Q: The target is the protein archease: MKGFEFFDVTADAGFWAYGHDLEEVFENAALAMFEVMTDTSLVEAAEERRVEITSEDRVSLLYDWLDELLFIHDTEFILFSKFKVKIDEKDDGLHLTGTAMGEEIKEGHERRDEVKAVTFHMMEILDEDGLIKARVILDL
The starting minibinder is: SKLEEAVSEVNELLDEAKEAISKVKTEKAAMDIKEAYVKKVKAILDANEDMSKADLKELKQVIRDFVRQLRDLVKLKR

Modelled complex:
Amino acid sequence: MKGFEFFDVTADAGFWAYGHDLEEVFENAALAMFEVMTDTSLVEAAEERRVEITSEDRVSLLYDWLDELLFIHDTEFILFSKFKVKIDEKDDGLHLTGTAMGEEIKEGHERRDEVKAVTFHMMEILDEDGLIKARVILDL
Amino acid sequence: SKLEEAVSEVNELLDEAKEAISKVKTEKAAMDIKEAYVKKVKAILDANEDMSKADLKELKQVIRDFVRQLRDLVKLKR
Repeated sequence: MKGFEFFDVTADAGFWAYGHDLEEVFENAALAMFEVMTDTSLVEAAEERRVEITSEDRVSLLYDWLDELLFIHDTEFILFSKFKVKIDEKDDGLHLTGTAMGEEIKEGHERRDEVKAVTFHMMEILDEDGLIKARVILDL
Repeated sequence: SKLEEAVSEVNELLDEAKEAISKVKTEKAAMDIKEAYVKKVKAILDANEDMSKADLKELKQVIRDFVRQLRDLVKLKR
């Protein structure tokens, strides 16, 4: 039903993101992170930002993906509401090419929480019979 | 090095931004100052995209710390 679910963490935000493949999990994790900050249904997917990342493993790749989106948000004043991810396994690691779509922050957007950082704390990716899930804790 | 020069520029802007924020009384004024200075450090990053991947990663970390410090100062005006 939903691609992610939040759980209670004192003073921070935590969620599980779900998908039938790793790309879907990464897309839903990004959406969950932006749902912490705003109502993404009020963010138009008008502008595109492209991302290219190489990491050693799936957890490091998830961290780097979310951290890069947060960096773009913080430095370009944009909120994202739609994501597309492709992940390729190569000799030198996992390669992500992705796009995030959204628009510049404006008065009509809801202001929820600010995300200080993506953390490795309890970050985990599990494969359970054709359903992949990832746990993420964000520092608020 | 190019990295050392870029980091020095970011640190100088941090000092300037902190001083400017200390002189305003409202969250909005502080947010406007933060936004102006974040644009300046983003321009430094953009001007140095020809650095090695390792150096760019380090410069991005310095900029993340810059943004975090200014965000904390803006929150104090609430």
All structures here, and all verdicts on whether binding rises, falls or holds, are computed rather than measured.

How does Lys42→Tyr affect the binder's recognition of the target?

A: Predicted recognition suffers badly. Lys42 rests against the target's Thr75 and Glu76, forming a salt bridge with the latter. With tyrosine, no reliable binding arrangement emerges, perhaps because a neutral ring cannot replace that charge pair.

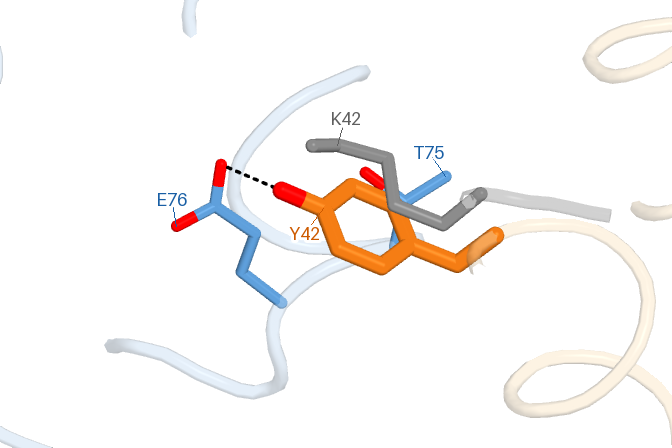
Lys42→Tyr near target Thr75 and Glu76, with the old side chain gray, the new one orange and target residues blue. Here and below, any dashes link polar atoms that lie close in one sampled model; only those that persist from model to model count as bonds in the text.

Q: In what direction, if any, would Val38→Met move binding?

A: Sharply downward, by prediction. Val38 nestles against target Thr75 and Phe77, whereas the methionine variant cannot be placed with confidence. The longer side chain may not fit there.

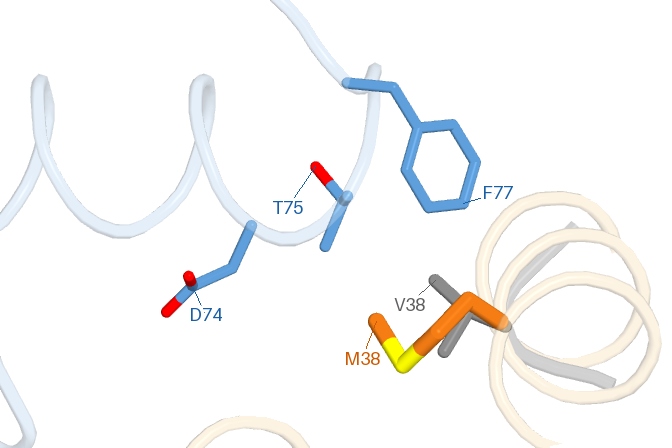
Val38→Met near target Asp74, Thr75 and Phe77.

Q: Suppose Lys39→Phe is introduced. What happens to binding?

A: It is expected to weaken. Lys39 lies against target Phe77, but phenylalanine makes no lasting contact. A flexible chain may reach that ring more easily.

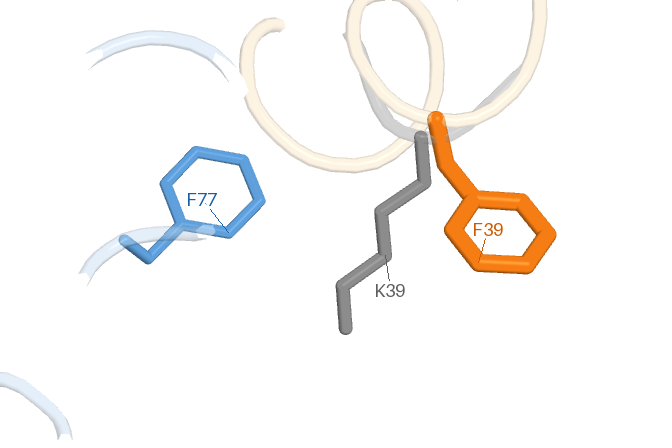
Lys39→Phe near target Phe77.

Q: Would you expect Lys39→Arg/Arg64→Phe to destabilise the complex?

A: No, the modelled complex is stabilised, and this becomes the incumbent, the best design so far. Arg39 retains contact with target Phe77. Position 64 gives up a salt bridge to target Asp67, but its ring packs against Asp67 and Leu70 as well as Phe71, which arginine already touches. Binder Arg68 gains a hydrogen bond to the backbone of target Lys116. Covering nonpolar surface plausibly helps, though this trial cannot separate the substitutions.

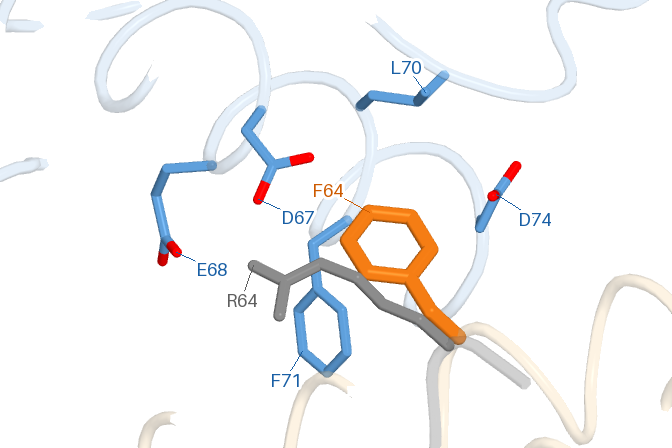
Arg64→Phe near target Asp67, Leu70 and Phe71.

Q: Does Lys42→His/Arg71→Val make the incumbent a weaker binder?

A: Yes, a much weaker one in the predictions. His42 still touches target Thr75 and Glu76 but lacks the salt bridge. Val71 trades bridges to target Asp74 and Glu114 for contact with Lys116. The binder's Arg68 hydrogen bond and Lys75 bridge to target Glu114 also go, and new charge pairs elsewhere apparently cannot compensate.

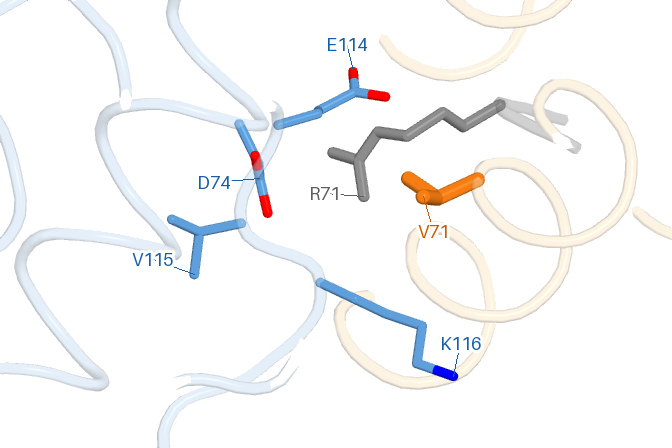
Arg71→Val near target Asp74, Glu114 and Lys116.

Q: Could you help me understand the effect of Met31→Gln/Val38→Asn on recognition?

A: Computed recognition suffers greatly. Position 31 only grazes the target either way, while Asn38 keeps target Phe77 but loses Thr75. The binder shifts, gaining contacts with target Arg111 and Glu114 as its own Glu35 and Arg39 leave Phe77. A polar amide may suit valine's niche poorly, though both substitutions could contribute.

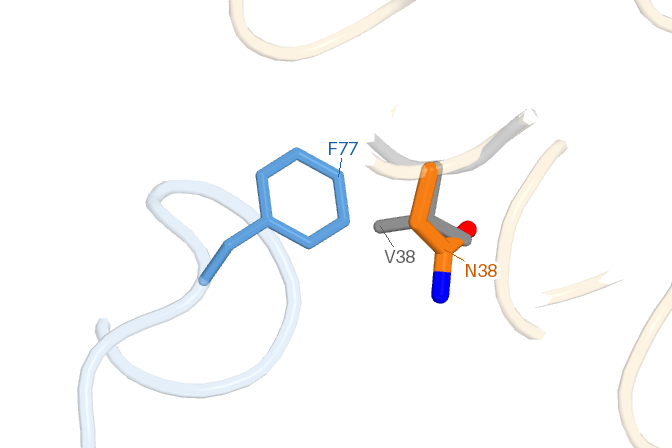
Val38→Asn near target Phe77, with the old binder laid onto the new pose.

Q: Which way, if any, would Ile63→Val/Phe64→Gln move binding?

A: Downward, as modelled. Both positions still touch target Phe71, and Gln64 hydrogen-bonds to target Asp67, but the contact with Leu70 disappears. Each substitution removes nonpolar bulk, which may explain the decline.

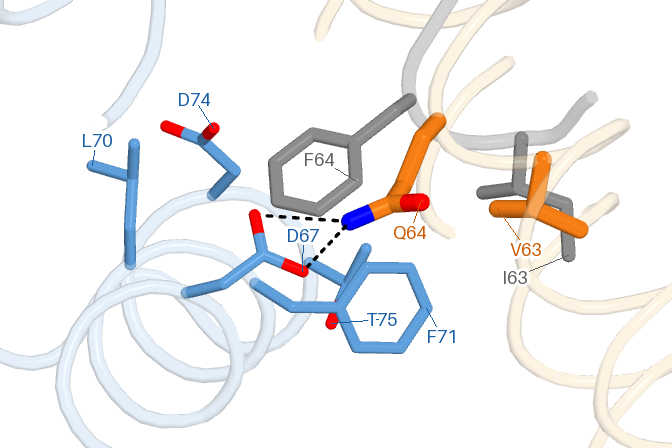
Ile63→Val/Phe64→Gln near target Asp67, Leu70 and Phe71.

Q: Suppose the binder carries Phe64→His/Val67→His. What happens?

A: Binding is predicted to weaken greatly, and the binder sits differently. His64 hydrogen-bonds to target Glu68 and leaves Leu70; His67 moves from target Asp74 to hydrogen-bond with Asp67. Both touch target Phe71, but polar rings may cover it less favourably.

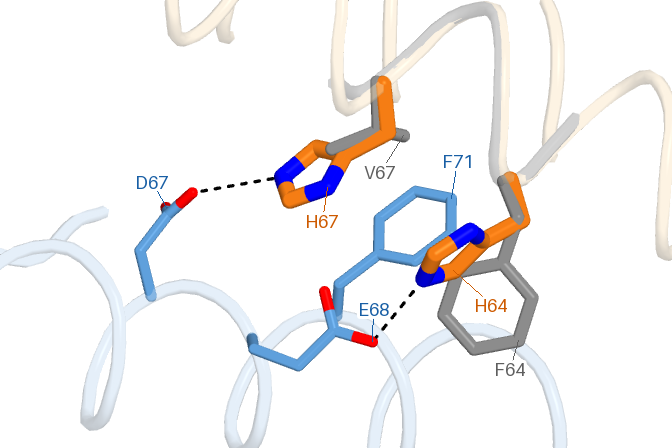
Phe64→His/Val67→His near target Asp67, Glu68 and Phe71, with the old binder laid onto the new pose.

Q: Would Glu35→Leu/Val67→Glu destabilise the complex?

A: Yes, severe destabilisation is expected. In the incumbent, Glu35 touches target Phe77 and Val67 touches target Asp74; the variant finds no convincing placement. Glutamate beside aspartate could be repulsive, but the leucine's share is unknown.

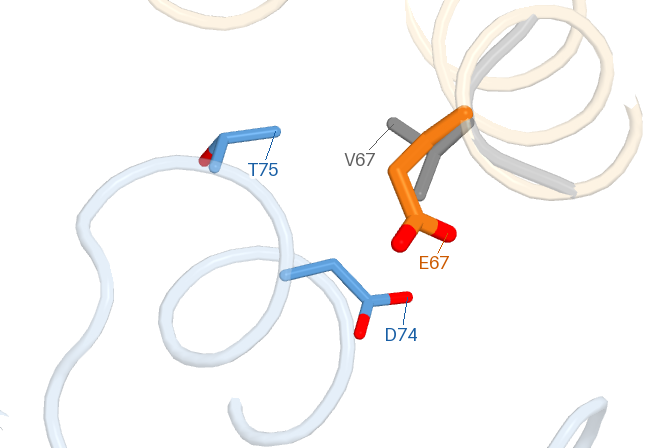
Val67→Glu near target Asp74 and Thr75, with the variant laid onto the earlier design's pose.

Q: Can you tell me whether Leu45→Trp makes a weaker binder?

A: Not weaker; predicted to be stronger, in fact, so it becomes the incumbent. Both residues contact target Phe71, but tryptophan's broad ring probably covers it better. Binder Lys53 also gains a hydrogen bond to the backbone of target Thr54, and binder Lys60 a salt bridge with target Asp67.

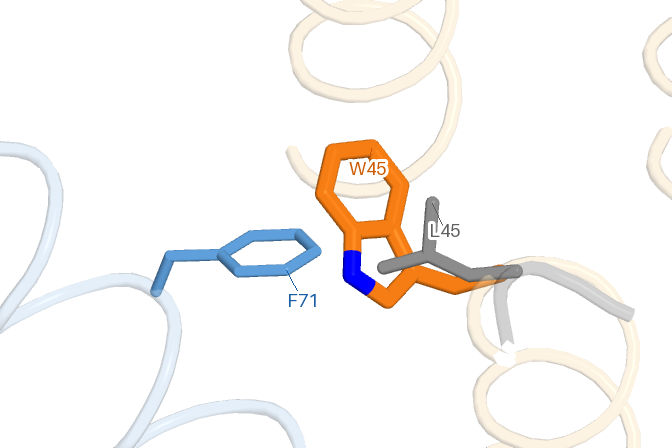
Leu45→Trp near target Phe71.

Q: What effect does Phe64→Arg have on recognition?

A: Modelled recognition suffers heavily. Arginine forms salt bridges with target Asp67 and Asp74 and a hydrogen bond to Asp67's backbone, yet packing against Leu70 and Phe71 vanishes, as does binder Arg68's hydrogen bond. This reversal isolates Phe64's value and suggests that nonpolar contact outweighs charge pairing here.

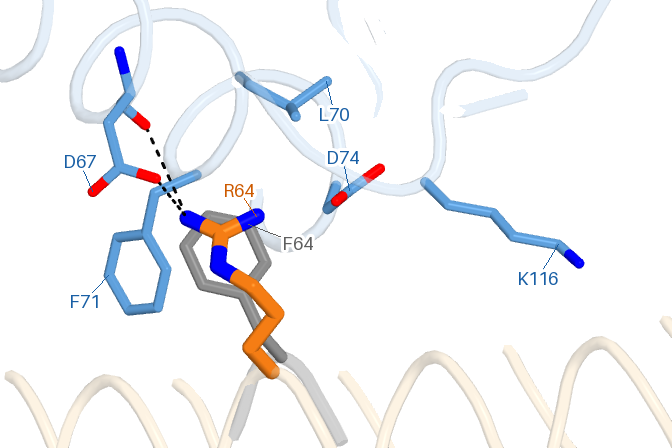
Phe64→Arg near target Asp67, Leu70, Phe71 and Asp74.

Q: In what direction, if any, does Val38→Ala move binding?

A: Steeply downward, the predictions say. Alanine keeps target Phe77 but no longer reaches Thr75. Alongside methionine and asparagine, it suggests that this spot needs valine's size and nonpolar character.

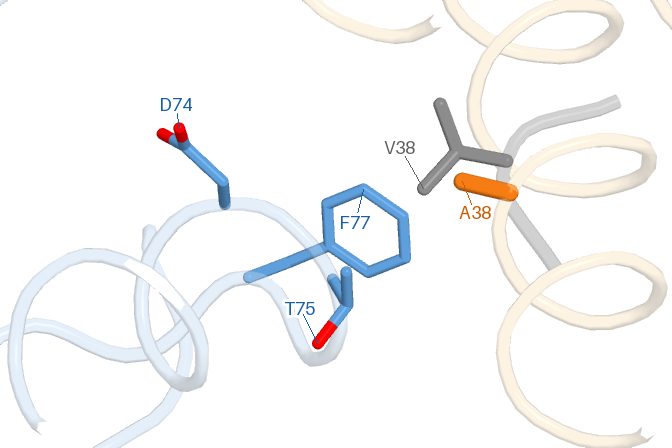
Val38→Ala near target Asp74, Thr75 and Phe77.

Q: Suppose Glu35→Asp is introduced. What becomes of binding?

A: Little change is predicted, so the incumbent stays. The shorter acid still touches target Phe77, making the extra length seem unimportant.

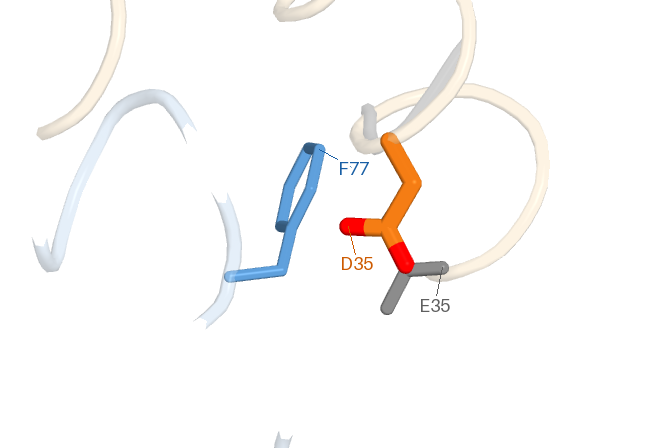
Glu35→Asp near target Phe77.

Q: Would you expect Glu19→Lys/Val62→Ile to destabilise the complex?

A: No, computed stability stays about the same, and neither is kept. These positions, in the binder's first and third helices, have no persistent target contact before or after.

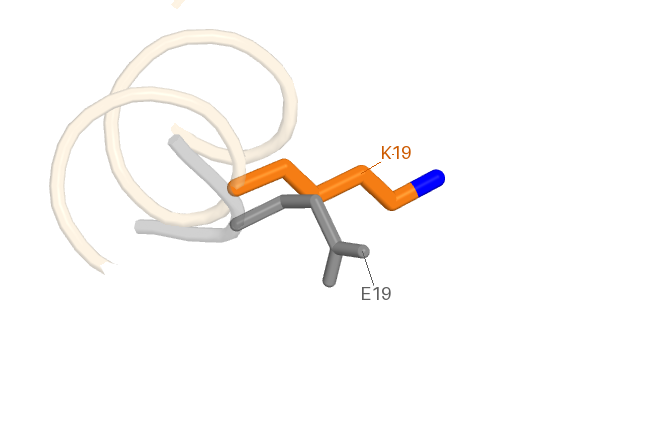
Glu19→Lys, with no target residue close enough to draw.

Q: Does Met31→Gln/Asp50→Gly make a weaker binder?

A: Not weaker, just about equivalent by prediction, and the incumbent stands. Position 31 loses a glancing contact with target Arg111, and loop position 50 stays off the interface. That points to Asn38 as the likelier problem in the earlier pairing with Gln31.

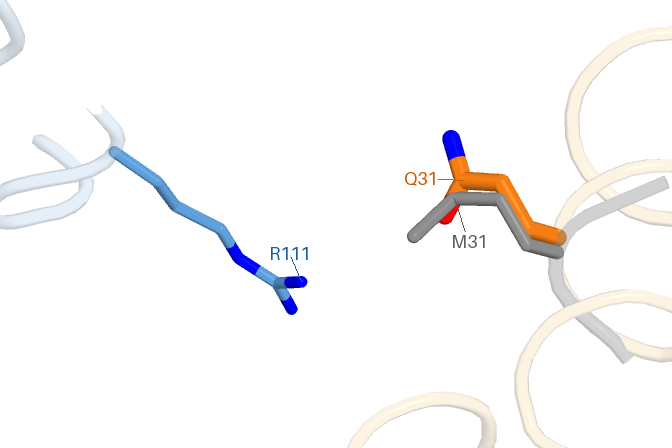
Met31→Gln near target Arg111.

Q: How does Met31→Arg/Val67→Ile affect recognition?

A: Predicted recognition looks essentially the same, so neither carries forward. Arg31, like methionine, only brushes target Arg111. Ile67 preserves valine's contact with target Asp74, consistent with their similar branched, nonpolar shapes.

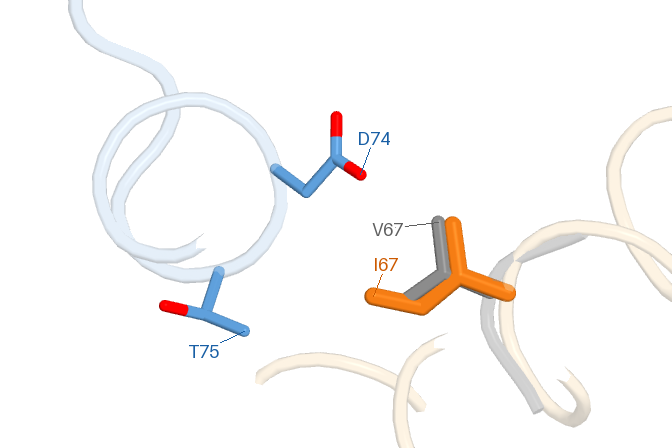
Val67→Ile near target Asp74 and Thr75.

Q: Which way, if any, would Arg71→Ala move binding?

A: Modelled binding roughly stays put, and the incumbent remains. Alanine loses the salt bridges to target Asp74 and Glu114 and scarcely reaches the latter, so the contacts do not explain this tolerance. It hints that His42 is the costly half of Lys42→His/Arg71→Val, although valine need not behave like alanine.

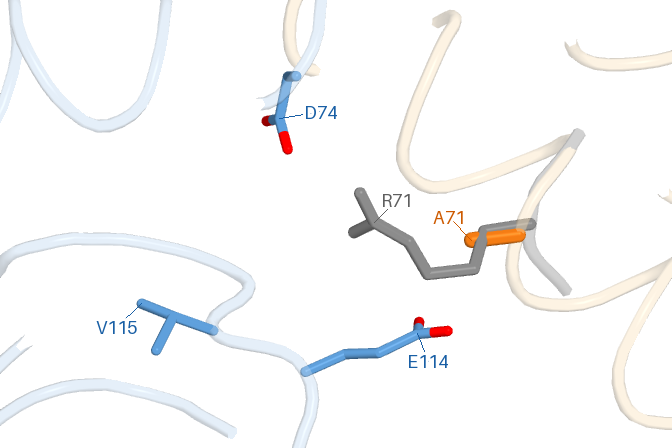
Arg71→Ala near target Asp74, Glu114 and Val115.

Q: Which design ranks best overall?

A: The one carrying Lys39→Arg/Leu45→Trp/Arg64→Phe, predicted to bind far better than the start, with a confidently modelled interface.
Its sequence is: SKLEEAVSEVNELLDEAKEAISKVKTEKAAMDIKEAYVRKVKAIWDANEDMSKADLKELKQVIFDFVRQLRDLVKLKR

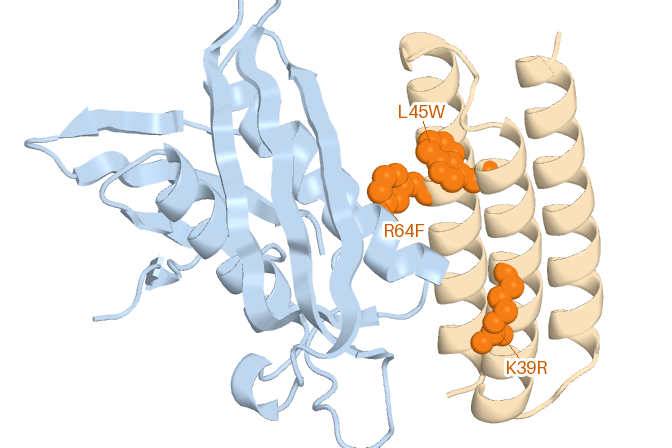
The whole final complex, with the target pale blue, the binder pale orange and side chains that differ from the start as orange spheres.

Q: What does this target want from a binder?

A: The predictions favour nonpolar cover for the target helix bearing Leu70 and Phe71. The binder's second and third helices supply it through aromatic Trp45 and Phe64, with Ile63 alongside. They also favour valine at binder position 38, against target Thr75 and Phe77, and a positive lysine at 42, paired with target Glu76. On the binder, arginine or lysine suits 39, and valine or isoleucine suits 67. Positions 31, 35 and 71 tolerate some change.

They disfavour resizing Val38, putting phenylalanine at 39 or tyrosine at 42, and trading Phe64 for arginine, even with the salt bridges that brings. Polar residues at 38 and 67, and neutral polar ones at 64, also look unfavourable, though that evidence comes only from paired substitutions.